Researcher: The target is large ribosomal subunit protein uL18 from Mycoplasmatota, possibly a single domain of it: MQKSRKDRRVTKHMKIRMHLQGTTEIPRVSVFKSLHNFYAQLINDETHTTLVSSSTKSLSLTTNNIDAVKKVAKDFASKLKNKNITKIVFDRSGYIYHGKVAAFADTLREEGINF

The starting design is an 80-residue minibinder: ELSFEFRKNDDVQINGFYDIDKKEFDLHIKVNGKPKEIPLSKEEGIKAVEILLEKIKELGSKYAGQYENVKRFLKEMENQ

Computed backbone of the complex, before any changes:
Amino acid sequence: MQKSRKDRRVTKHMKIRMHLQGTTEIPRVSVFKSLHNFYAQLINDETHTTLVSSSTKSLSLTTNNIDAVKKVAKDFASKLKNKNITKIVFDRSGYIYHGKVAAFADTLREEGINF
Amino acid sequence: ELSFEFRKNDDVQINGFYDIDKKEFDLHIKVNGKPKEIPLSKEEGIKAVEILLEKIKELGSKYAGQYENVKRFLKEMENQ
């Protein structure tokens, strides 16, 4: 049984995903889940700058559940709109599109962010 | 909140988040999809980012753009 061929294909897929690049016109949103907090940042990969950040910690939220993540997404979307940014590339950062990650992304879309 | 991201190859990602109001820094290291969160004080965070900058500089010009971004973050963090 050739397990290495399957492992190589999965690794290659992850490499392609890790090479997602944002531009000045369509920046990249990256997320980070930890035990206690959820973090998001908007990155322009052309200029190597962070344009927007939000998190359950910066909002002084006492929970890290779906509802808290939706609040982070609303704050993040508000900051995007203040910078006249409505199109992004969503980078799951290796996470499955489920739970908190999905709630964050879905809420951004509800707030008018295209991706 | 101030933040940065550094990515080296497909398997290493380092993110920093500095809370201006609380003066608290969180260093996130993700290797092969396994995240580690390291909470630090402002002063500890400054030292950690300085070490990171030295390591990025050693990696060469491929990472120069990311180096400059982390350097800007450090200067802003020091002033907040």

Where does it sit?

Modeller: The binder's strands lie across the target's sheet, covering F32, Y39 and Q41 and reaching a charged patch of R28, D45 and D91. Its second helix meets target H48. All structures and binding effects here are inferred by computation, not measured.

Researcher: Binder G65, in that helix, only grazes target H48. What does G65Q do?

Modeller: Predicted binding is unchanged. Glutamine rests against H48, but the added contact seems to count for little, so the start remains the running best.

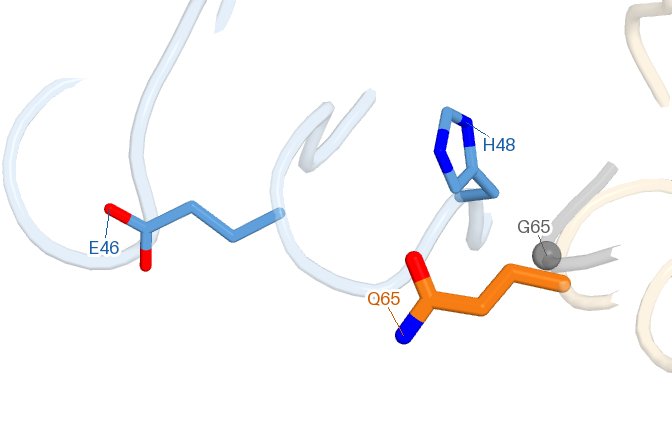
G65Q, with the old residue in gray, the new in orange and target E46 and H48 in blue. Each close-up shows one of several predicted models, with close polar atoms joined by dashes; only those that persist from model to model count as bonds in the text.

Researcher: In strand 1, binder R7 forms salt bridges with target D45 and D91 and a hydrogen bond to the L20 backbone, close to the like-charged R28. What about R7K?

Modeller: It scores level with the running best. Lysine, still near R28, keeps only the D91 bridge, which suggests the other links are dispensable.

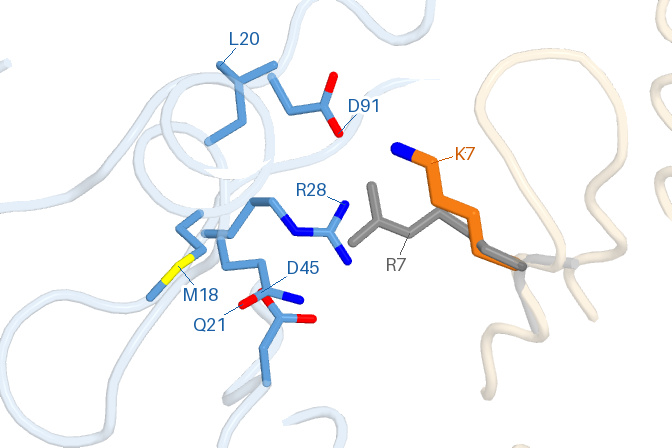
R7K among target L20, R28, D45 and D91.

Researcher: Binder D26, in strand 3, hydrogen-bonds to target Y39 and pairs with K57. How does D26E fare?

Modeller: The modelled interface holds steady. Glutamate makes both interactions, so there appears to be room for a longer acid.

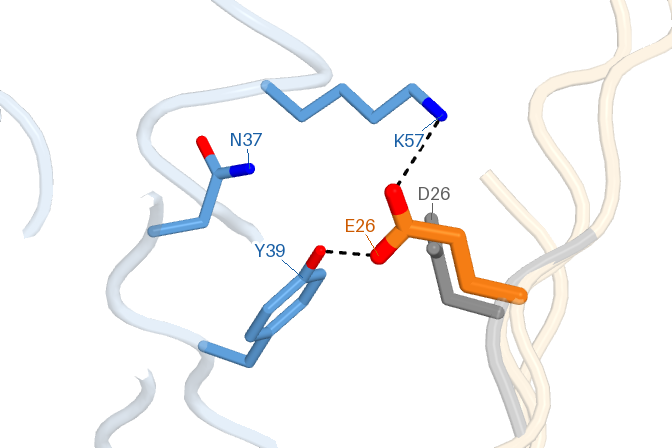
D26E beside target N37, Y39 and K57.

Researcher: The next swap is Q66T, where the binder's second helix leans on target H48.

Modeller: Predicted binding stays about the same. The shorter threonine hardly reaches H48, again suggesting that this contact contributes little.

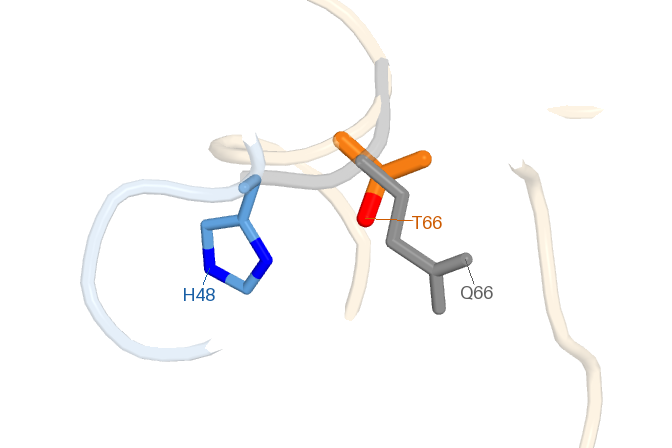
Q66T next to target H48.

Researcher: Binder F17, in strand 2, lies against target Y39 and Q41. What happens with F17Y?

Modeller: It scores alongside the running best. Tyrosine keeps the ring and the same neighbours, and its hydroxyl finds no evident partner.

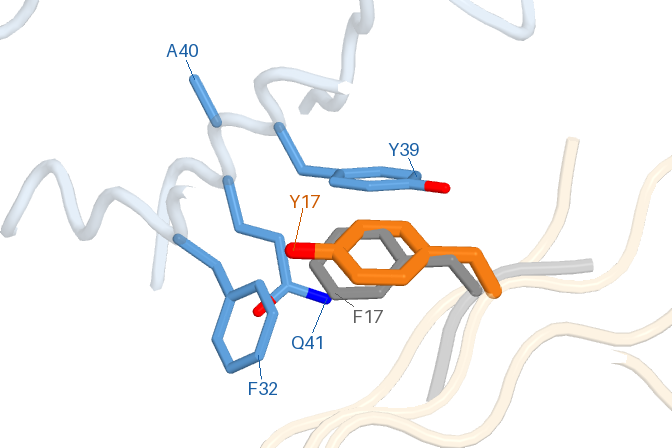
F17Y with target F32, Y39 and Q41.

Researcher: From a loop, binder K22 hydrogen-bonds to target S60 and the K57 backbone. And K22A?

Modeller: Predicted binding is unchanged. Alanine makes no lasting contact, while binder E1 gains a hydrogen bond to target S58. The lysine's bonds may be worth little in competition with water.

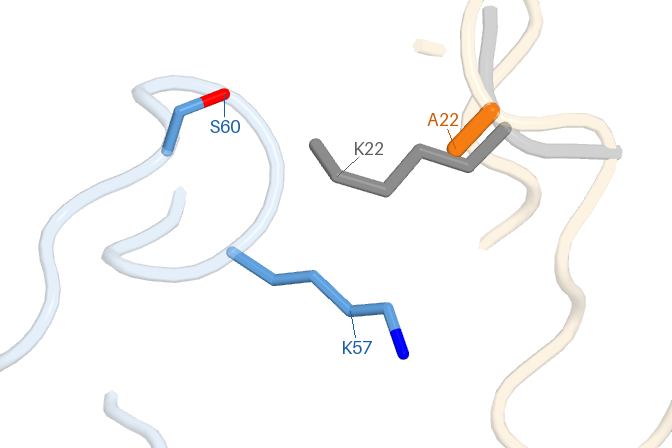
K22A near target K57 and S60.

Researcher: Binder R72, in helix 2, hydrogen-bonds to the backbone of target H48. What does R72N do?

Modeller: The modelled interface neither improves nor deteriorates. Asparagine has no steady hold on the target, so that bond looks expendable.

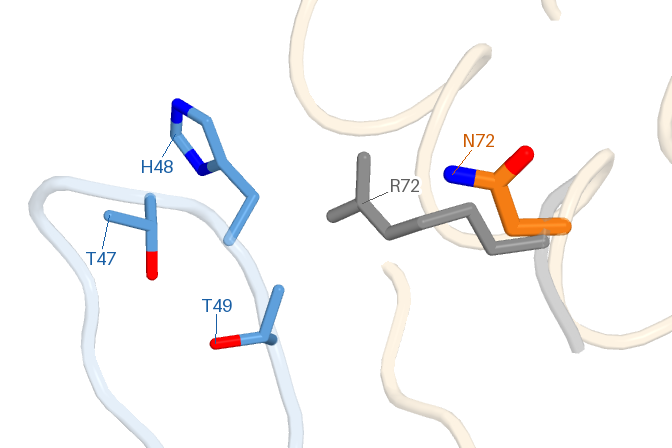
R72N opposite target T47, H48 and T49.

Researcher: This round returns to binder R7, the partner of target D45 and D91, with R7L.

Modeller: Predicted binding is reduced, and the binder can no longer be placed reliably, so its new contacts are uncertain. Since lysine is tolerated, the likely need is a positive charge near D91, which leucine cannot supply. R7 stays.

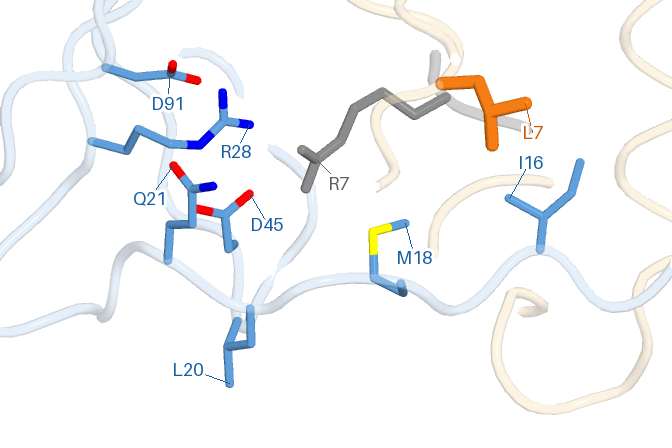
R7L among target L20, R28, D45 and D91.

Researcher: Binder D10, in a loop, touches target M18 and hydrogen-bonds to H19. How does D10W compare?

Modeller: It scores about even with the running best. Tryptophan settles against target H13 and R17, while binder R7 loses its links to target L20 and D45. Gains and losses may cancel, or both may be minor.

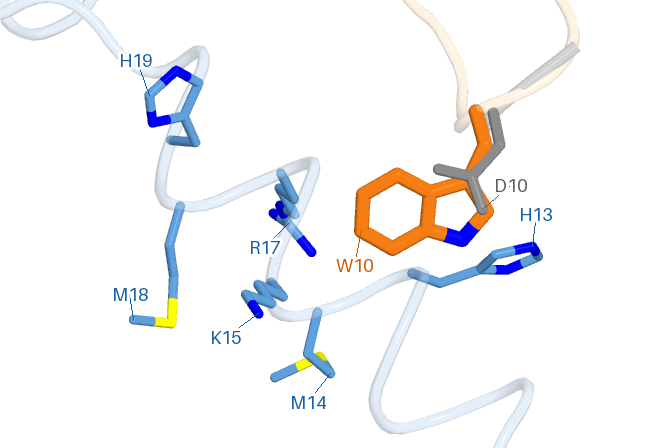
D10W with target H13, R17, M18 and H19.

Researcher: What about R72K, replacing the binder arginine that reaches the backbone of target H48?

Modeller: Predicted binding is unchanged. Lysine also lets go of the target, supporting the idea that this bond is optional. Elsewhere, binder D26 gains packing against target K57.

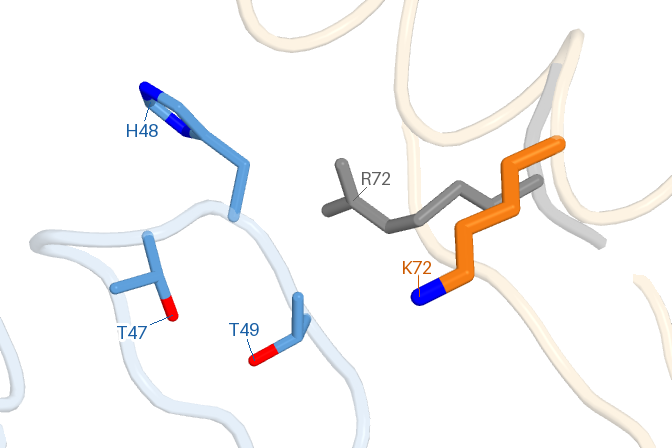
R72K opposite target T47, H48 and T49.

Researcher: Binder E37, in strand 4, sits against target S34 and hydrogen-bonds to it and to Y39. What does E37Q do?

Modeller: The modelled interface holds steady. Glutamine preserves those contacts, so the negative charge seems unnecessary. The running best is still the starting design.

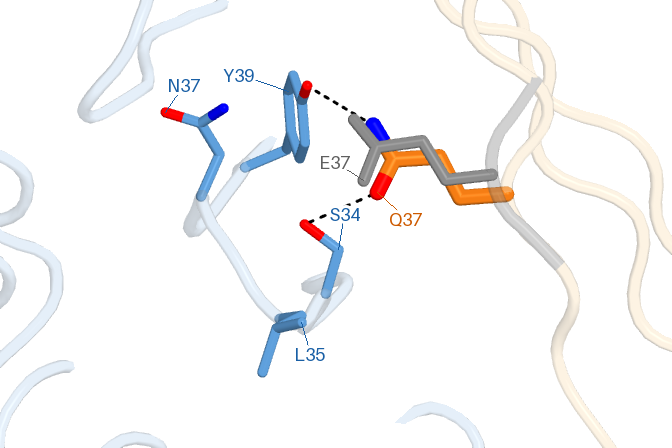
E37Q beside target S34, N37 and Y39.

Researcher: Binder H28, in strand 3, lies against target F32 and Y39. How does H28L fare?

Modeller: Predicted binding is greatly improved, and this becomes the running best. Leucine meets the same aromatic rings, and probably suits them better because burying it leaves no polar nitrogens needing partners. Binder D26 and K30 gain packing against target K57 and F32, respectively. Binder E1 shifts its hydrogen bond from target S55 to S53, and binder R7 loses its links to target L20 and D45.

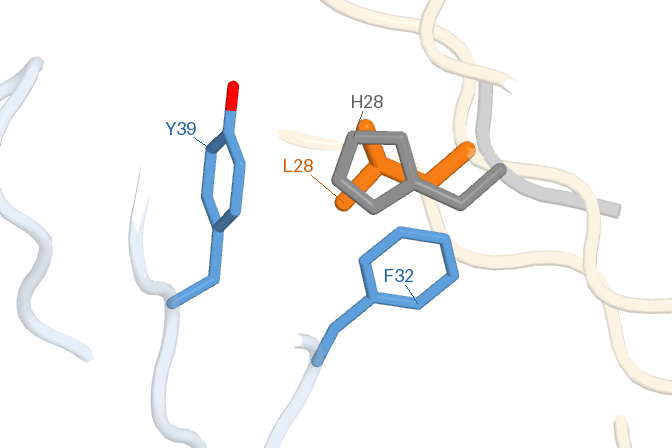
H28L against target F32 and Y39.

Researcher: With H28L in place, binder E37 hydrogen-bonds to target S34, N37 and Y39, and presses against S34 and Y39. What about E37P?

Modeller: The modelled interface deteriorates sharply, so E37 stays. Proline keeps only the packing with S34. Binder K30 loses its contacts with target F32 and S93, and binder E5 its bond to target S30, though binder E1 and S3 gain contacts. Unlike glutamine, proline offers no side-chain hydrogen bonds, and its constrained backbone may also distort the strand.

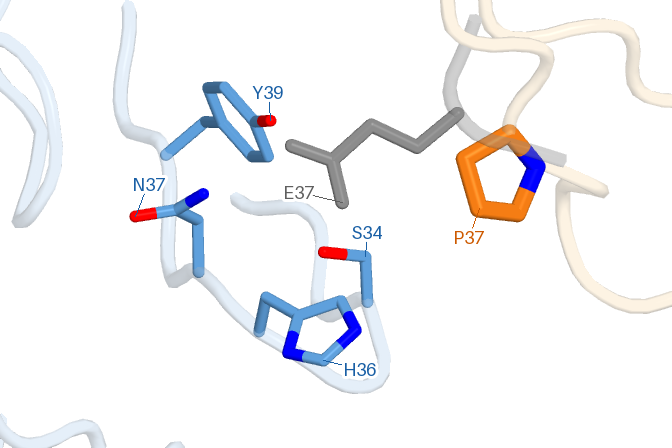
E37P beside target S34, N37 and Y39.

Researcher: Binder Q13, in strand 2, just brushes target S30 and F32. What does Q13R do?

Modeller: It is predicted to stabilize the complex and joins H28L in the running best. Arginine forms a salt bridge with target D91 and both touches and hydrogen-bonds to S93, which apparently outweighs repulsion from target R28. Binder R7 also regains its bridge to target D45, and binder K30 now meets target Y95.

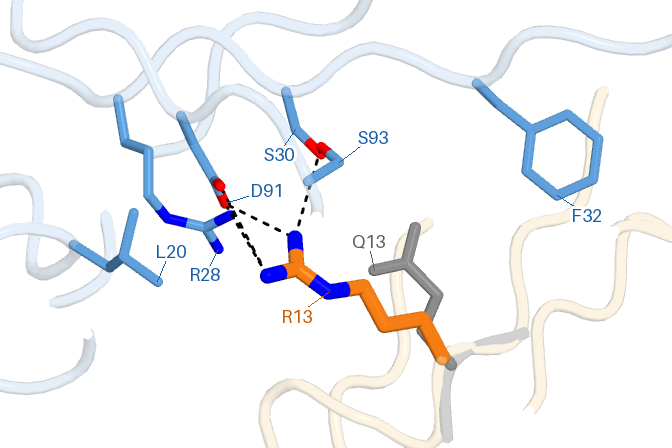
Q13R among target R28, S30, F32, D91 and S93.

Researcher: Binder D19, on the same strand, has no consistent contact with the target. And D19F?

Modeller: It scores above the running best and is carried forward. The ring lies against target K57 and S58, plausibly covering surface that the short acid leaves open, including the lysine's hydrocarbon stem. Nearby, binder F17 gains packing with target S53, binder E24 a salt bridge with target K57, and binder D26 a hydrogen bond to target Y39.

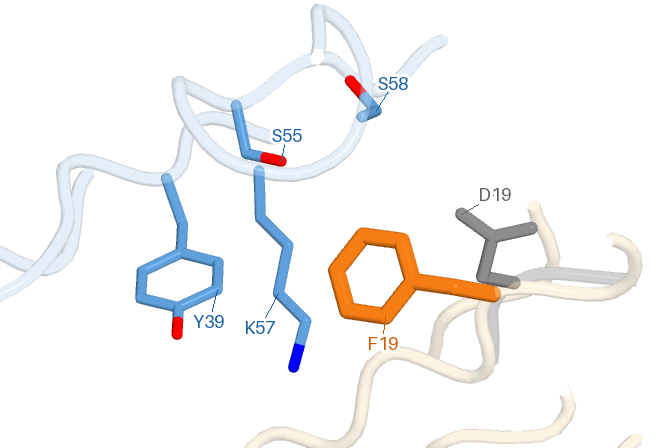
D19F with target Y39, S55, K57 and S58.

Researcher: In this design, binder D10 only skims target R17, M18 and H19. How does D10L compare?

Modeller: Predicted binding is unchanged. Leucine rests on H19, but perhaps this loop is too exposed for that to matter. D10 stays.

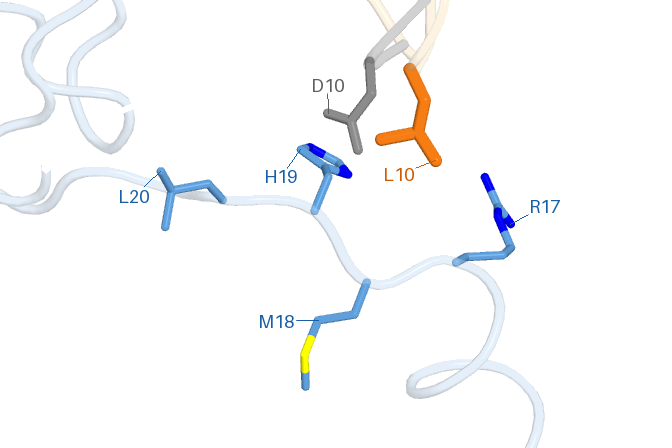
D10L near target R17, M18 and H19.

Researcher: And D10E, starting from the same light contacts?

Modeller: It scores level with the running best and is not kept. Glutamate also reaches target H19. With aromatic, aliphatic and acidic replacements all tolerated, this position appears to have little preference.

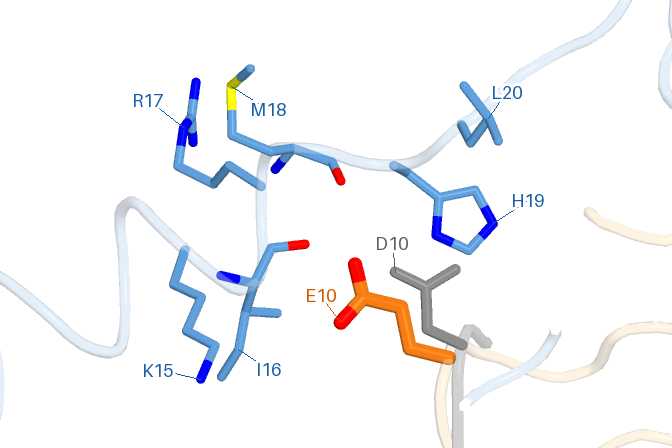
D10E near target R17, M18 and H19.

Researcher: Which design ranks highest overall?

Modeller: H28L+Q13R+D19F, which scores far above the start: ELSFEFRKNDDVRINGFYFIDKKEFDLLIKVNGKPKEIPLSKEEGIKAVEILLEKIKELGSKYAGQYENVKRFLKEMENQ

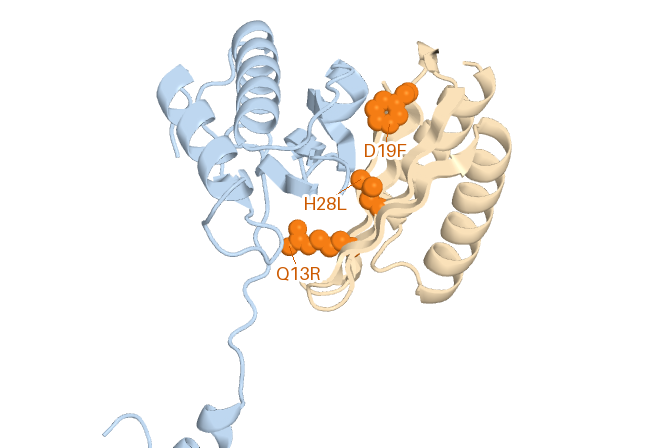
The whole final complex, with the target pale blue, the binder pale orange and the H28L+Q13R+D19F side chains as orange spheres.

Researcher: So what does this target want from a binder?

Modeller: Above all, the predictions favor a nonpolar side chain, here leucine, at binder position 28, against target F32 and Y39. They also favor arginine at 13, reaching target D91 and S93, and phenylalanine at 19, covering target K57 and S58. Binder position 7 appears to need a positive charge near target D91, with arginine or lysine serving in the starting design. Position 37 suits glutamate or glutamine, either of which hydrogen-bonds to target S34 and Y39.

Around these, binder position 17 accepts phenylalanine or tyrosine and position 26 either acid, though such conservative swaps cannot show whether the ring or charge is required. The swaps at loop positions 10 and 22 and helix positions 65, 66 and 72 leave predicted binding about the same, even when contacts come or go. What the predictions advise against is trading the charge at 7 for a nonpolar residue such as leucine, or putting proline into the strand at 37.